Tuning a minibinder against a sugar phosphatase

The target is D,D-heptose 1,7-bisphosphate phosphatase from Eubacteriales, possibly a single domain of it.

Target sequence: MVCKAVFLDRDGTINVDKNYLYKIEDFEFIPGVIEALRIFQDKGYKLFIITNQSCIARGYCNEEDVIKLNDWMKKKLEGNGIYIEKIYYCPHLPNALISKYRKNCECRKPKLGLFNQAVKEFDVDLNQSIAIGDKQRDLAICEKSGCRGFIVPKNAIDNKMLGIAKQLDLL

Starting binder: QRPNVPTEDVEVRSSGSLEAVFGEIVAMLERRGADVLIRFFRLKHFYVLYRTPAGELRAARIRRKDAER

Predicted starting complex, target first:
């Protein structure tokens, strides 16, 4: 079965970006996102999250904090009938103070490591897939494939992702 | 390989950031009375979906001079 994907950035695209967010009590969904994700699912897309989480490398949180927040978010979405296939994160930063995470990895966007991992694990057809984020790096997979890319301003309050979901067949 | 709406090419002078490029295009479309709706990327080109004052959906395909350094 062919998998068509939506590759989603997390901070600023799904949730309100609060600069190195790691606490569940600080997490807020952006208005209109849950409805947009529902429409993508109804159109037969599988949902993936690809996120750079440099808060780990900067020492503001650890990997367990990120995993806990992501699992909590995934369960909240499931309570709304939204199923995230997998969440991929990069904990690295090239100039990190924490040596474990100081590296030029292949997983930090705009590098394609996490996108390629999802494509391989789920047999994703990039020609039928899309990517959504607030920066050009979130669309890096689109520059090397038939994947369509969409820019949503960080912390958009005017239902930009919902508009994309509703208009997708025109784009 | 165009979107499924009437599409025009629009040349922009802005160099540097993608935000500056989109800002120029948005300003031009707003001067025409258009509502800018969606910024998207397809097959190596950036586009802006907009609605005309008459209510028609259209796209602008962004042509950049390669002024990025």
């Amino acid at each position: 079965m062919v998998c068509k994907a939506v590759f989603l950035d997390r901070d600023g695209t799904i949730n309100v970006d609060k600069n190195y967010l790691y606490k569940i009590e600080d997490f807020e969904f952006i208005p209109g996102v849950i409805e947009a994700l529902r429409i993508f699912q109804d159109k037969g897309y599988k949902l993936f999250i690809i996120t750079n989480q440099s808060c780990i490398a900067r020492g503001y949180c650890n990997e367990e904090d990120v995993i806990k927040l992501n699992d909590w978010m995934k369960k909240k979405l499931e309570g709304n009938g939204i199923y995230i296939e997998k969440i991929y994160y990069c904990p690295h930063l090239p100039n990190a103070l924490i040596s474990k995470y100081r590296k030029n990895c292949e997983c930090r966007k705009p590098k394609l490591g996490l996108f390629n991992q999802a494509v391989k694990e789920f047999d994703v057809d990039l020609n039928q897939s899309i990517a959504i984020g607030d920066k050009q790096r979130d669309l890096a997979i689109c520059e090397k494939s038939g994947c369509r890319g969409f820019i949503v301003p960080k912390n958009a309050i005017d239902n930009k992702m919902l508009g994309i979901a509703k208009q997708l067949d025109l784009l | 390989q165009r979107p499924n709406v009437p599409t025009e090419d629009v040349e922009v002078r802005s160099s540097g950031s993608l935000e500056a490029v989109f800002g120029e295009i948005v300003a031009m479309l707003e001067r025409r009375g258009a509502d800018v709706l969606i910024r998207f990327f397809r097959l190596k080109h950036f586009y802006v979906l907009y609605r005309t004052p008459a209510g028609e959906l259209r796209a602008a395909r962004i042509r950049r001079k390669d002024a990025e350094r």

The binder has 69 residues, so every residue numbered above 100 here belongs to the target. The binder's second strand runs alongside a target strand, with backbone hydrogen bonds from Arg39 to Ile151 and from Phe41 to Gly149. Ile38 and Phe40 lie against Phe150 and Leu171, while Asn4 and Val5, near the binder's N-terminus, meet Leu170.

Every structure, gain, loss and tie described here is a computational estimate, not a measurement. Each variant is built on the template, the best design so far, and replaces it only by ranking higher.

Problem: Pro3 only grazes Leu170 and Leu171. What does Pro3Leu do?

Solution: The modelled interface improves, and this becomes the template. Leu3 rests against Leu171, probably because its longer nonpolar side chain reaches further. Arg42 also settles against Leu171 and is no longer close to the like-charged Arg148, while Phe22 meets Ile151.

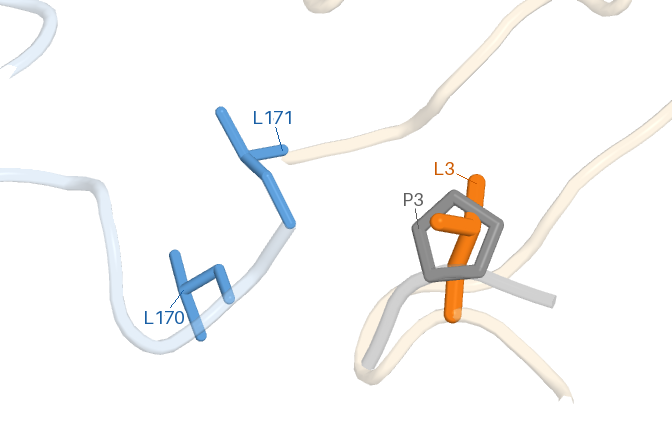
Pro3Leu beside Leu170 and Leu171, with the old side chain gray, the new one orange and target residues blue. Here and below, any dashes link polar atoms that lie close in one sampled model; some don't hold up in repeat predictions, and the text doesn't count them.

Problem: Arg39 pairs with Ile151, Phe40 touches Phe150 and Leu171, and Leu43 has no steady partner. How do Arg39Leu, Phe40Tyr and Leu43Ile fare together?

Solution: The variant ranks far lower. It has no reliable pose, so contacts cannot identify the cause.

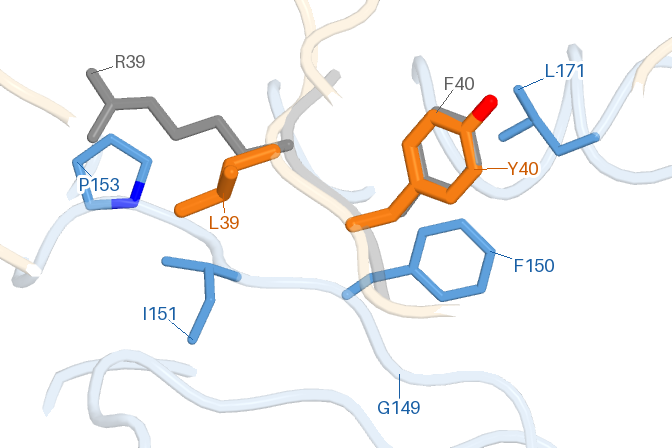
Arg39Leu and Phe40Tyr near Phe150, Ile151 and Leu171.

Problem: What about just Phe40Tyr, against Phe150 and Leu171, and Leu43Ile in the loop?

Solution: The calculation strongly disfavors the pair. Tyr40 keeps the same neighbors and Ile43 finds no steady partner, but Asn4 loses Asp169 and Leu170. A loosened N-terminus may be the cost.

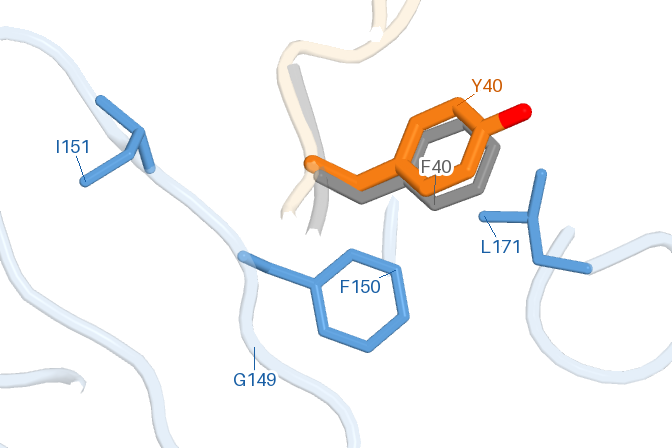
Phe40Tyr near Phe150 and Leu171.

Problem: Leu37 brushes Lys160, Arg39 lies along Ile151, and Lys44 hydrogen-bonds to the Glu143 backbone. What follows from Leu37Asn, Arg39Leu and Lys44Leu?

Solution: The modelled interface deteriorates sharply, with no dependable placement. Two positive charges disappear, but their role cannot be separated from that of Leu37Asn.

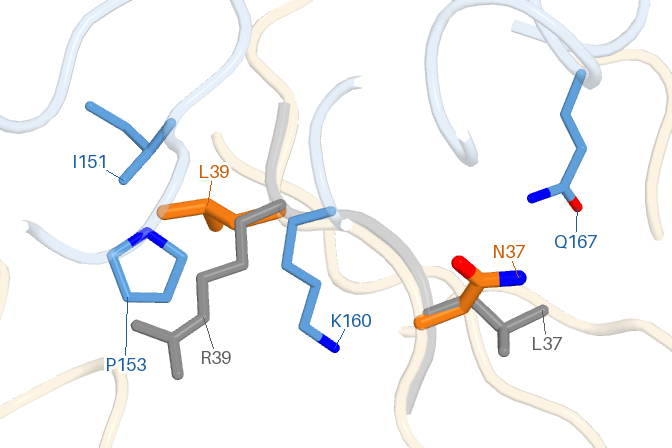
Arg39Leu and Leu37Asn near Ile151 and Lys160.

Problem: Leu18 touches Gln136 and Ile151, Leu37 skims Lys160, and Phe41 covers Cys142, Glu143 and Gly149. How do Leu18Lys, Leu37Ala and Phe41Met compare?

Solution: The modelled interaction gets weaker. Lys18 forms a salt bridge with Glu143, Ala37 makes a backbone hydrogen bond to Lys160, and Met41 adds Leu139. However, positions 18 and 22 lose Ile151, and Ile38 loses Gln167 and Leu171. The lost packing seems to outweigh the gains.

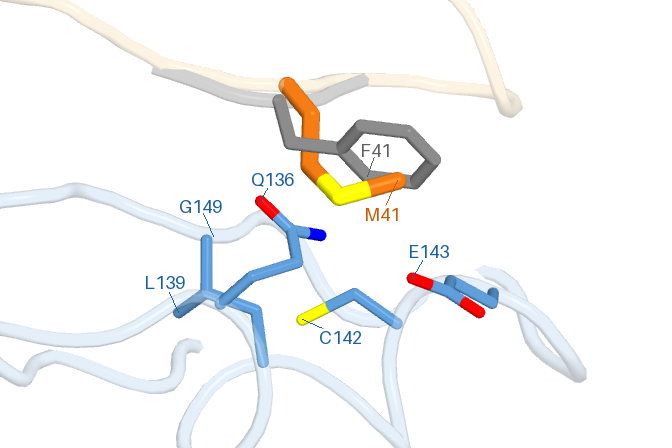
Phe41Met near Leu139, Cys142 and Glu143.

Problem: Ile38 nestles among Phe150, Ile164, Gln167 and Leu171, with Phe40 nearby. What happens with Ile38Val and Phe40Tyr?

Solution: This variant ranks lower. The shorter Val38 misses Ile164 and Gln167, Tyr40 leaves Leu171, and Asn4 detaches. New contacts elsewhere, including Arg39 with Pro153, apparently fail to compensate.

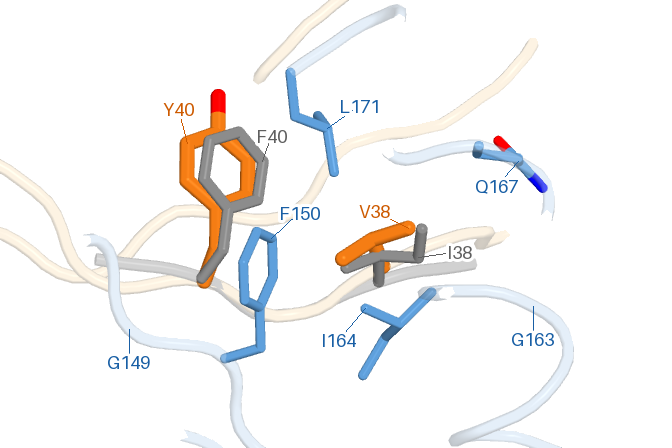
Ile38Val and Phe40Tyr near Phe150, Ile164 and Leu171.

Problem: Leu18 meets Gln136 and Ile151, Ile38 sits between Phe150 and Ile164, and Leu43 is unengaged. What do Leu18Ala, Ile38Val and Leu43Ile bring?

Solution: They are heavily disfavored by the calculation, and the pose is uncertain. Shrinking two contacting side chains together may remove too much nonpolar surface.

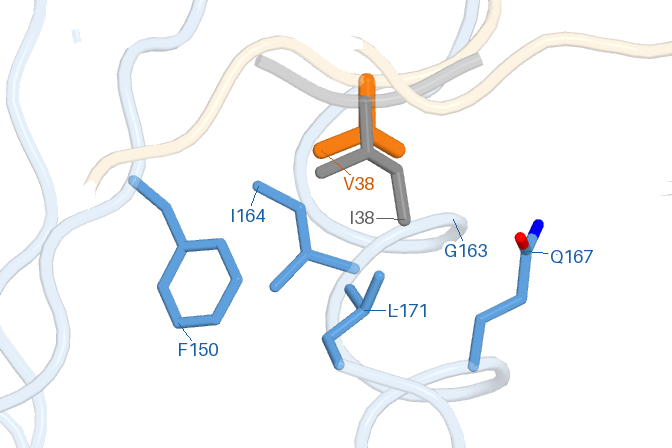
Ile38Val near Phe150, Ile164 and Gln167.

Problem: Val5 touches Leu170, Phe41 spans Cys142, Glu143 and Gly149, and Leu49 leans on Leu171. What is the effect of Val5Tyr, Phe41Leu and Leu49Thr?

Solution: The modelled interface deteriorates. Tyr5 gains Leu171 and a hydrogen bond to Gln167, but Leu41 rests only on Cys142, though its backbone bond survives. Thr49 hardly reaches Leu171, and Arg42 loses its packing there. The smaller side chains plausibly cost more than the tyrosine adds.

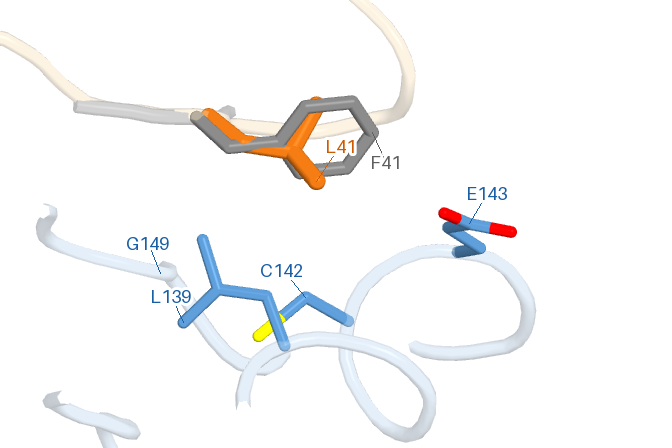
Phe41Leu near Cys142, Glu143 and Gly149.

Problem: Leu18 contacts Gln136 and Ile151, and Phe40 contacts Phe150 and Leu171. Where do Leu18Ala and Phe40Tyr lead?

Solution: The modelled interaction gets much weaker. Ala18 gives up Ile151 but gains a backbone hydrogen bond to Gln136, and Tyr40 keeps its neighbors. Arg42 loses its bond to Leu171, and Asn4 again leaves Leu170, suggesting that Tyr40 sits poorly with this N-terminus.

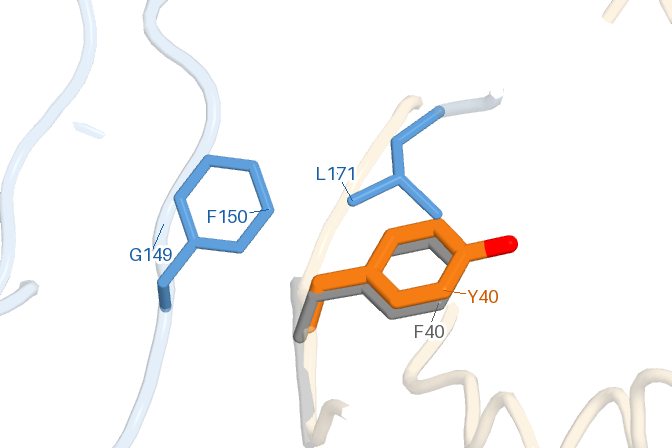
Phe40Tyr beside Gly149, Phe150 and Leu171.

Problem: Arg39 bonds to Ile151, Lys44 bonds to Glu143, and Phe46 touches Gln136. How do Arg39Pro, Lys44Gly and Phe46Ser perform?

Solution: They rank far lower, without a trustworthy pose. Proline lacks the backbone NH used in strand pairing, making it a likely but unproven culprit.

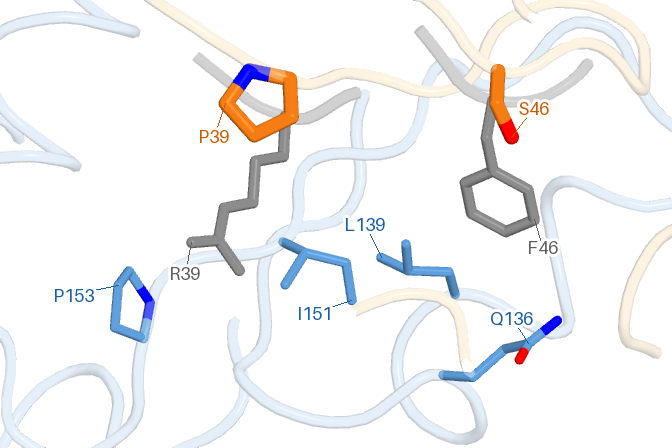
Arg39Pro and Phe46Ser near Gln136 and Ile151.

Problem: Phe22 lies against Ile151, and Leu49 against Leu171. What comes of Phe22Tyr and Leu49His?

Solution: The calculation strongly disfavors them and finds no convincing pose. Both add polar groups at nonpolar contacts, which may be hard to bury.

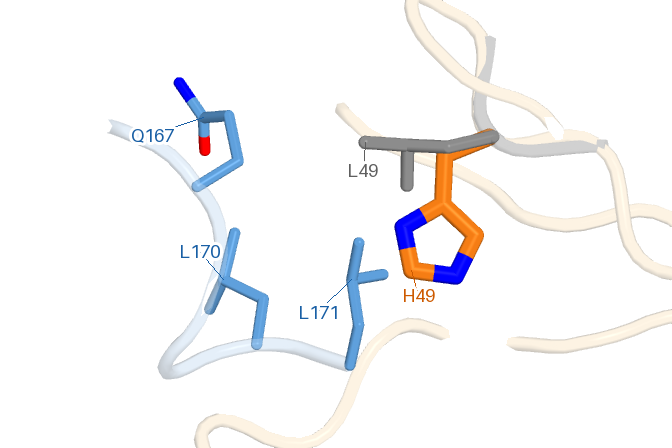
Leu49His near Leu170 and Leu171, laid onto the template's pose.

Problem: Arg39 meets Ile151 through both backbone bonding and packing. What does Arg39Leu do alone?

Solution: The modelled interaction gets weaker. Leu39 preserves both contacts, but Phe22 loses Ile151. Arginine's length or charge may help position its surroundings, though the contacts do not show how.

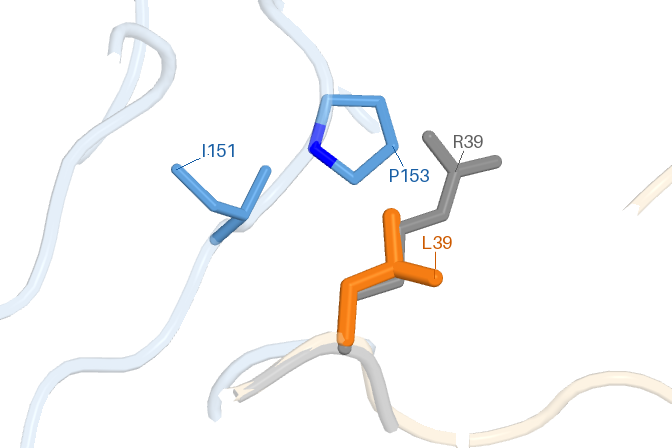
Arg39Leu beside Ile151 and Pro153.

Problem: Asn4 bonds to Asp169 and Leu170, Leu18 touches Gln136 and Ile151, and Phe40 touches Phe150 and Leu171. What about Asn4Arg, Leu18Ala and Phe40Tyr?

Solution: The modelled interface improves, and all three enter the template. Arg4 drops Asp169 but holds Leu170, Ala18 bonds to Gln136, and Tyr40 adds Arg148. Arg42 trades Leu171 for Gly146, Phe41 reaches Leu139, and Leu43 pairs with the Cys142 backbone.

Leu18Ala and Phe40Tyr ranked far lower as a pair, so Asn4Arg makes the difference in this background. Its longer side chain may keep the N-terminus seated.

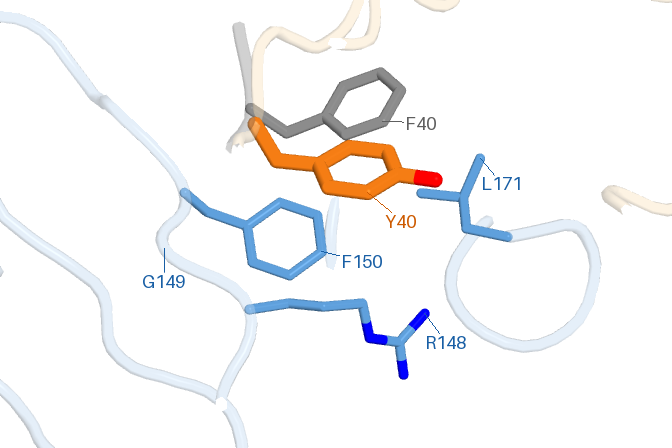
Phe40Tyr near Arg148, Phe150 and Leu171.

Problem: Ala18 bonds to Gln136, Phe22 touches Ile151, and Leu57 grazes Gln167 and Leu170. How do Ala18Gly, Phe22Tyr and Leu57Ala fare?

Solution: The variant ranks far lower and cannot be placed reliably. Glycine may loosen the binder's helix, although Phe22Tyr has now appeared in two such variants.

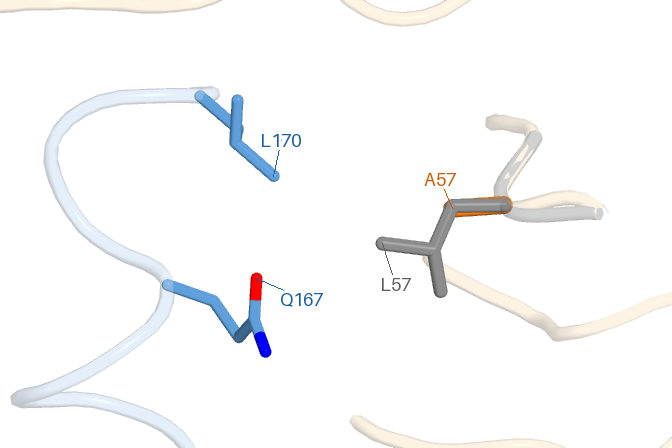
Leu57Ala near Gln167 and Leu170, laid onto the template's pose.

Problem: Ala18 sits against Gln136, and Leu37 just reaches Lys160. What changes with Ala18Thr and Leu37Phe?

Solution: The modelled interaction gets much weaker. Thr18 hydrogen-bonds to Gln136 without nestling against it, and Phe37 only skims Lys160 and Gln167. These small shifts do not explain so large a drop.

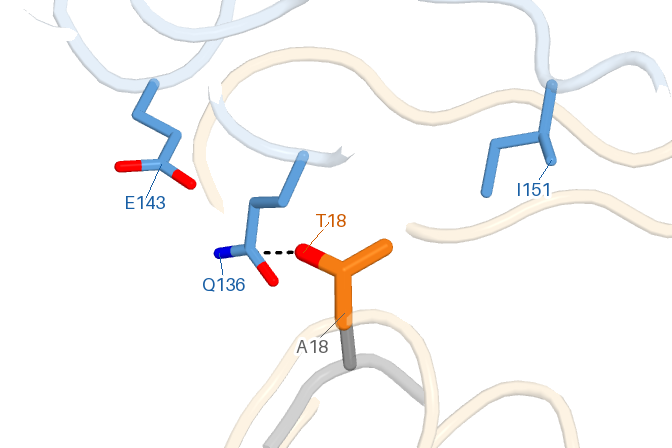
Ala18Thr near Gln136, Glu143 and Ile151.

Problem: Phe46 now only brushes Gln136, and Leu57 lightly meets Gln167 and Leu170. What do Phe46Tyr and Leu57Tyr do?

Solution: The modelled interface deteriorates badly, leaving no credible pose. Since the old side chains hardly engage the target, the added bulk may be disturbing the binder's own fold.

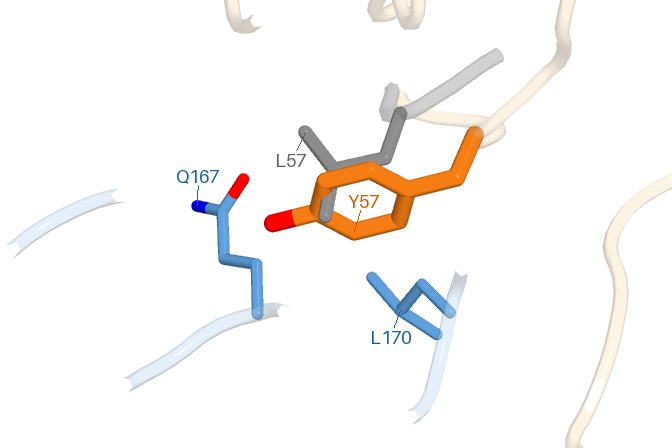
Leu57Tyr near Gln167 and Leu170.

Problem: Leu43 pairs with Cys142 and touches Lys144 and Ser145, while Ile62 has no steady target partner. What results from Leu43Ile and Ile62Ala?

Solution: The pair is favored by the calculation and joins the template. Ile43 keeps the same contacts, Ala62 makes no steady ones, and Ala18 loses Gln136. The contacts leave the gain unexplained, and neither mutation can claim it alone.

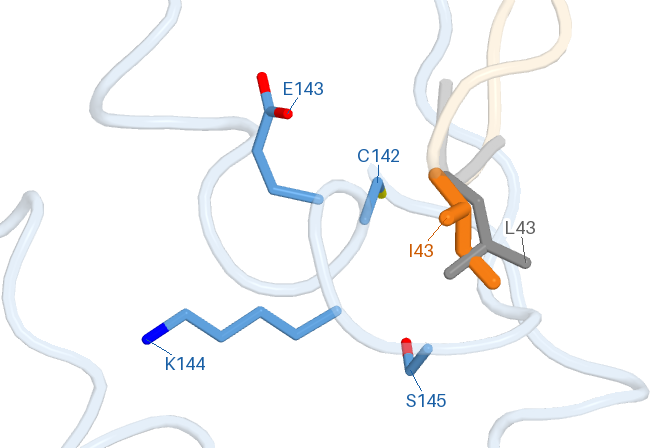
Leu43Ile near Cys142, Lys144 and Ser145.

Problem: Arg42 lies against Gly146 and Arg148, and Leu49 against Gln167 and Leu171. How do Arg42Phe and Leu49Tyr compare?

Solution: They rank far lower. Phe42 keeps its neighbors and Tyr49 loses Gln167. Although Leu3 picks up Leu170 and Ala18 regains Gln136, both Arg4 and Val5 leave Leu170. A bulkier residue 49 may be displacing the N-terminus.

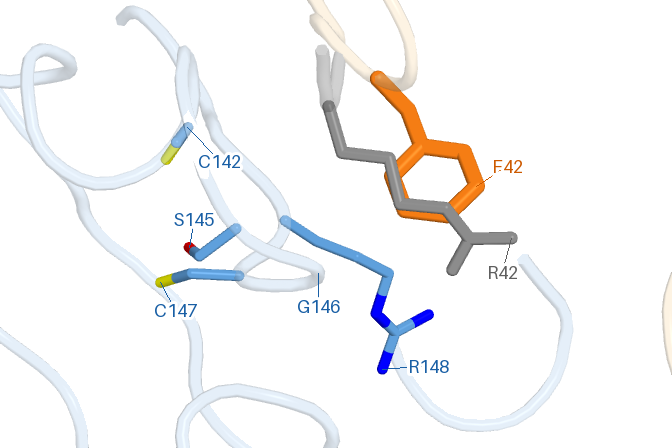
Arg42Phe near Gly146 and Arg148.

The best design carries Pro3Leu, Asn4Arg, Leu18Ala, Phe40Tyr, Leu43Ile and Ile62Ala. It ranks far higher than the start, and its predicted interface is confident. In it, Tyr40 also hydrogen-bonds to the Leu171 backbone, and Arg64 forms a salt bridge with Glu143.

Final binder: QRLRVPTEDVEVRSSGSAEAVFGEIVAMLERRGADVLIRYFRIKHFYVLYRTPAGELRAARARRKDAER

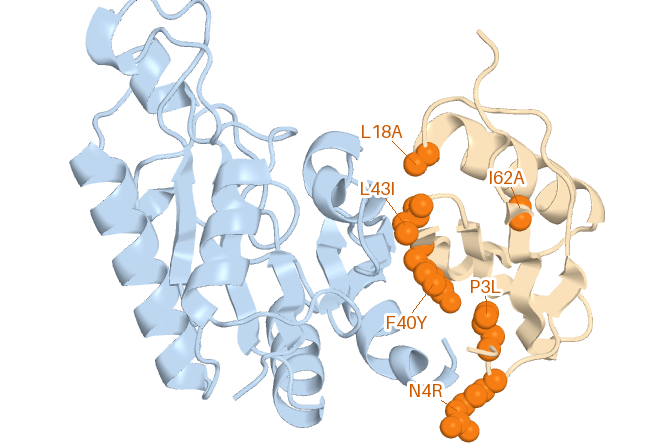
The final complex, with the target pale blue, the binder pale orange and side chains that differ from the start as orange spheres.

For this target, the predictions favor a paired strand, with backbone bonds from binder positions 39, 41 and 43 to Ile151, Gly149 and Cys142. Around it they favor close-fitting nonpolar side chains: isoleucine at 38 against Phe150 and Ile164, phenylalanine at 22 and 41, and leucine at 3 and 49 against Leu171. Arginine is preferred to leucine at 39. Tyrosine at 40 is favored only in designs with arginine at 4, where the N-terminus stays on Leu170.

The predictions disfavor variants that put proline in the paired strand, shrink 38 or 41, add polarity at 22 or 49, or pull the N-terminus away, though these lessons come from combined mutations. Contact with Gln136 appears dispensable, and a new hydrogen bond or salt bridge seems a poor trade for lost packing.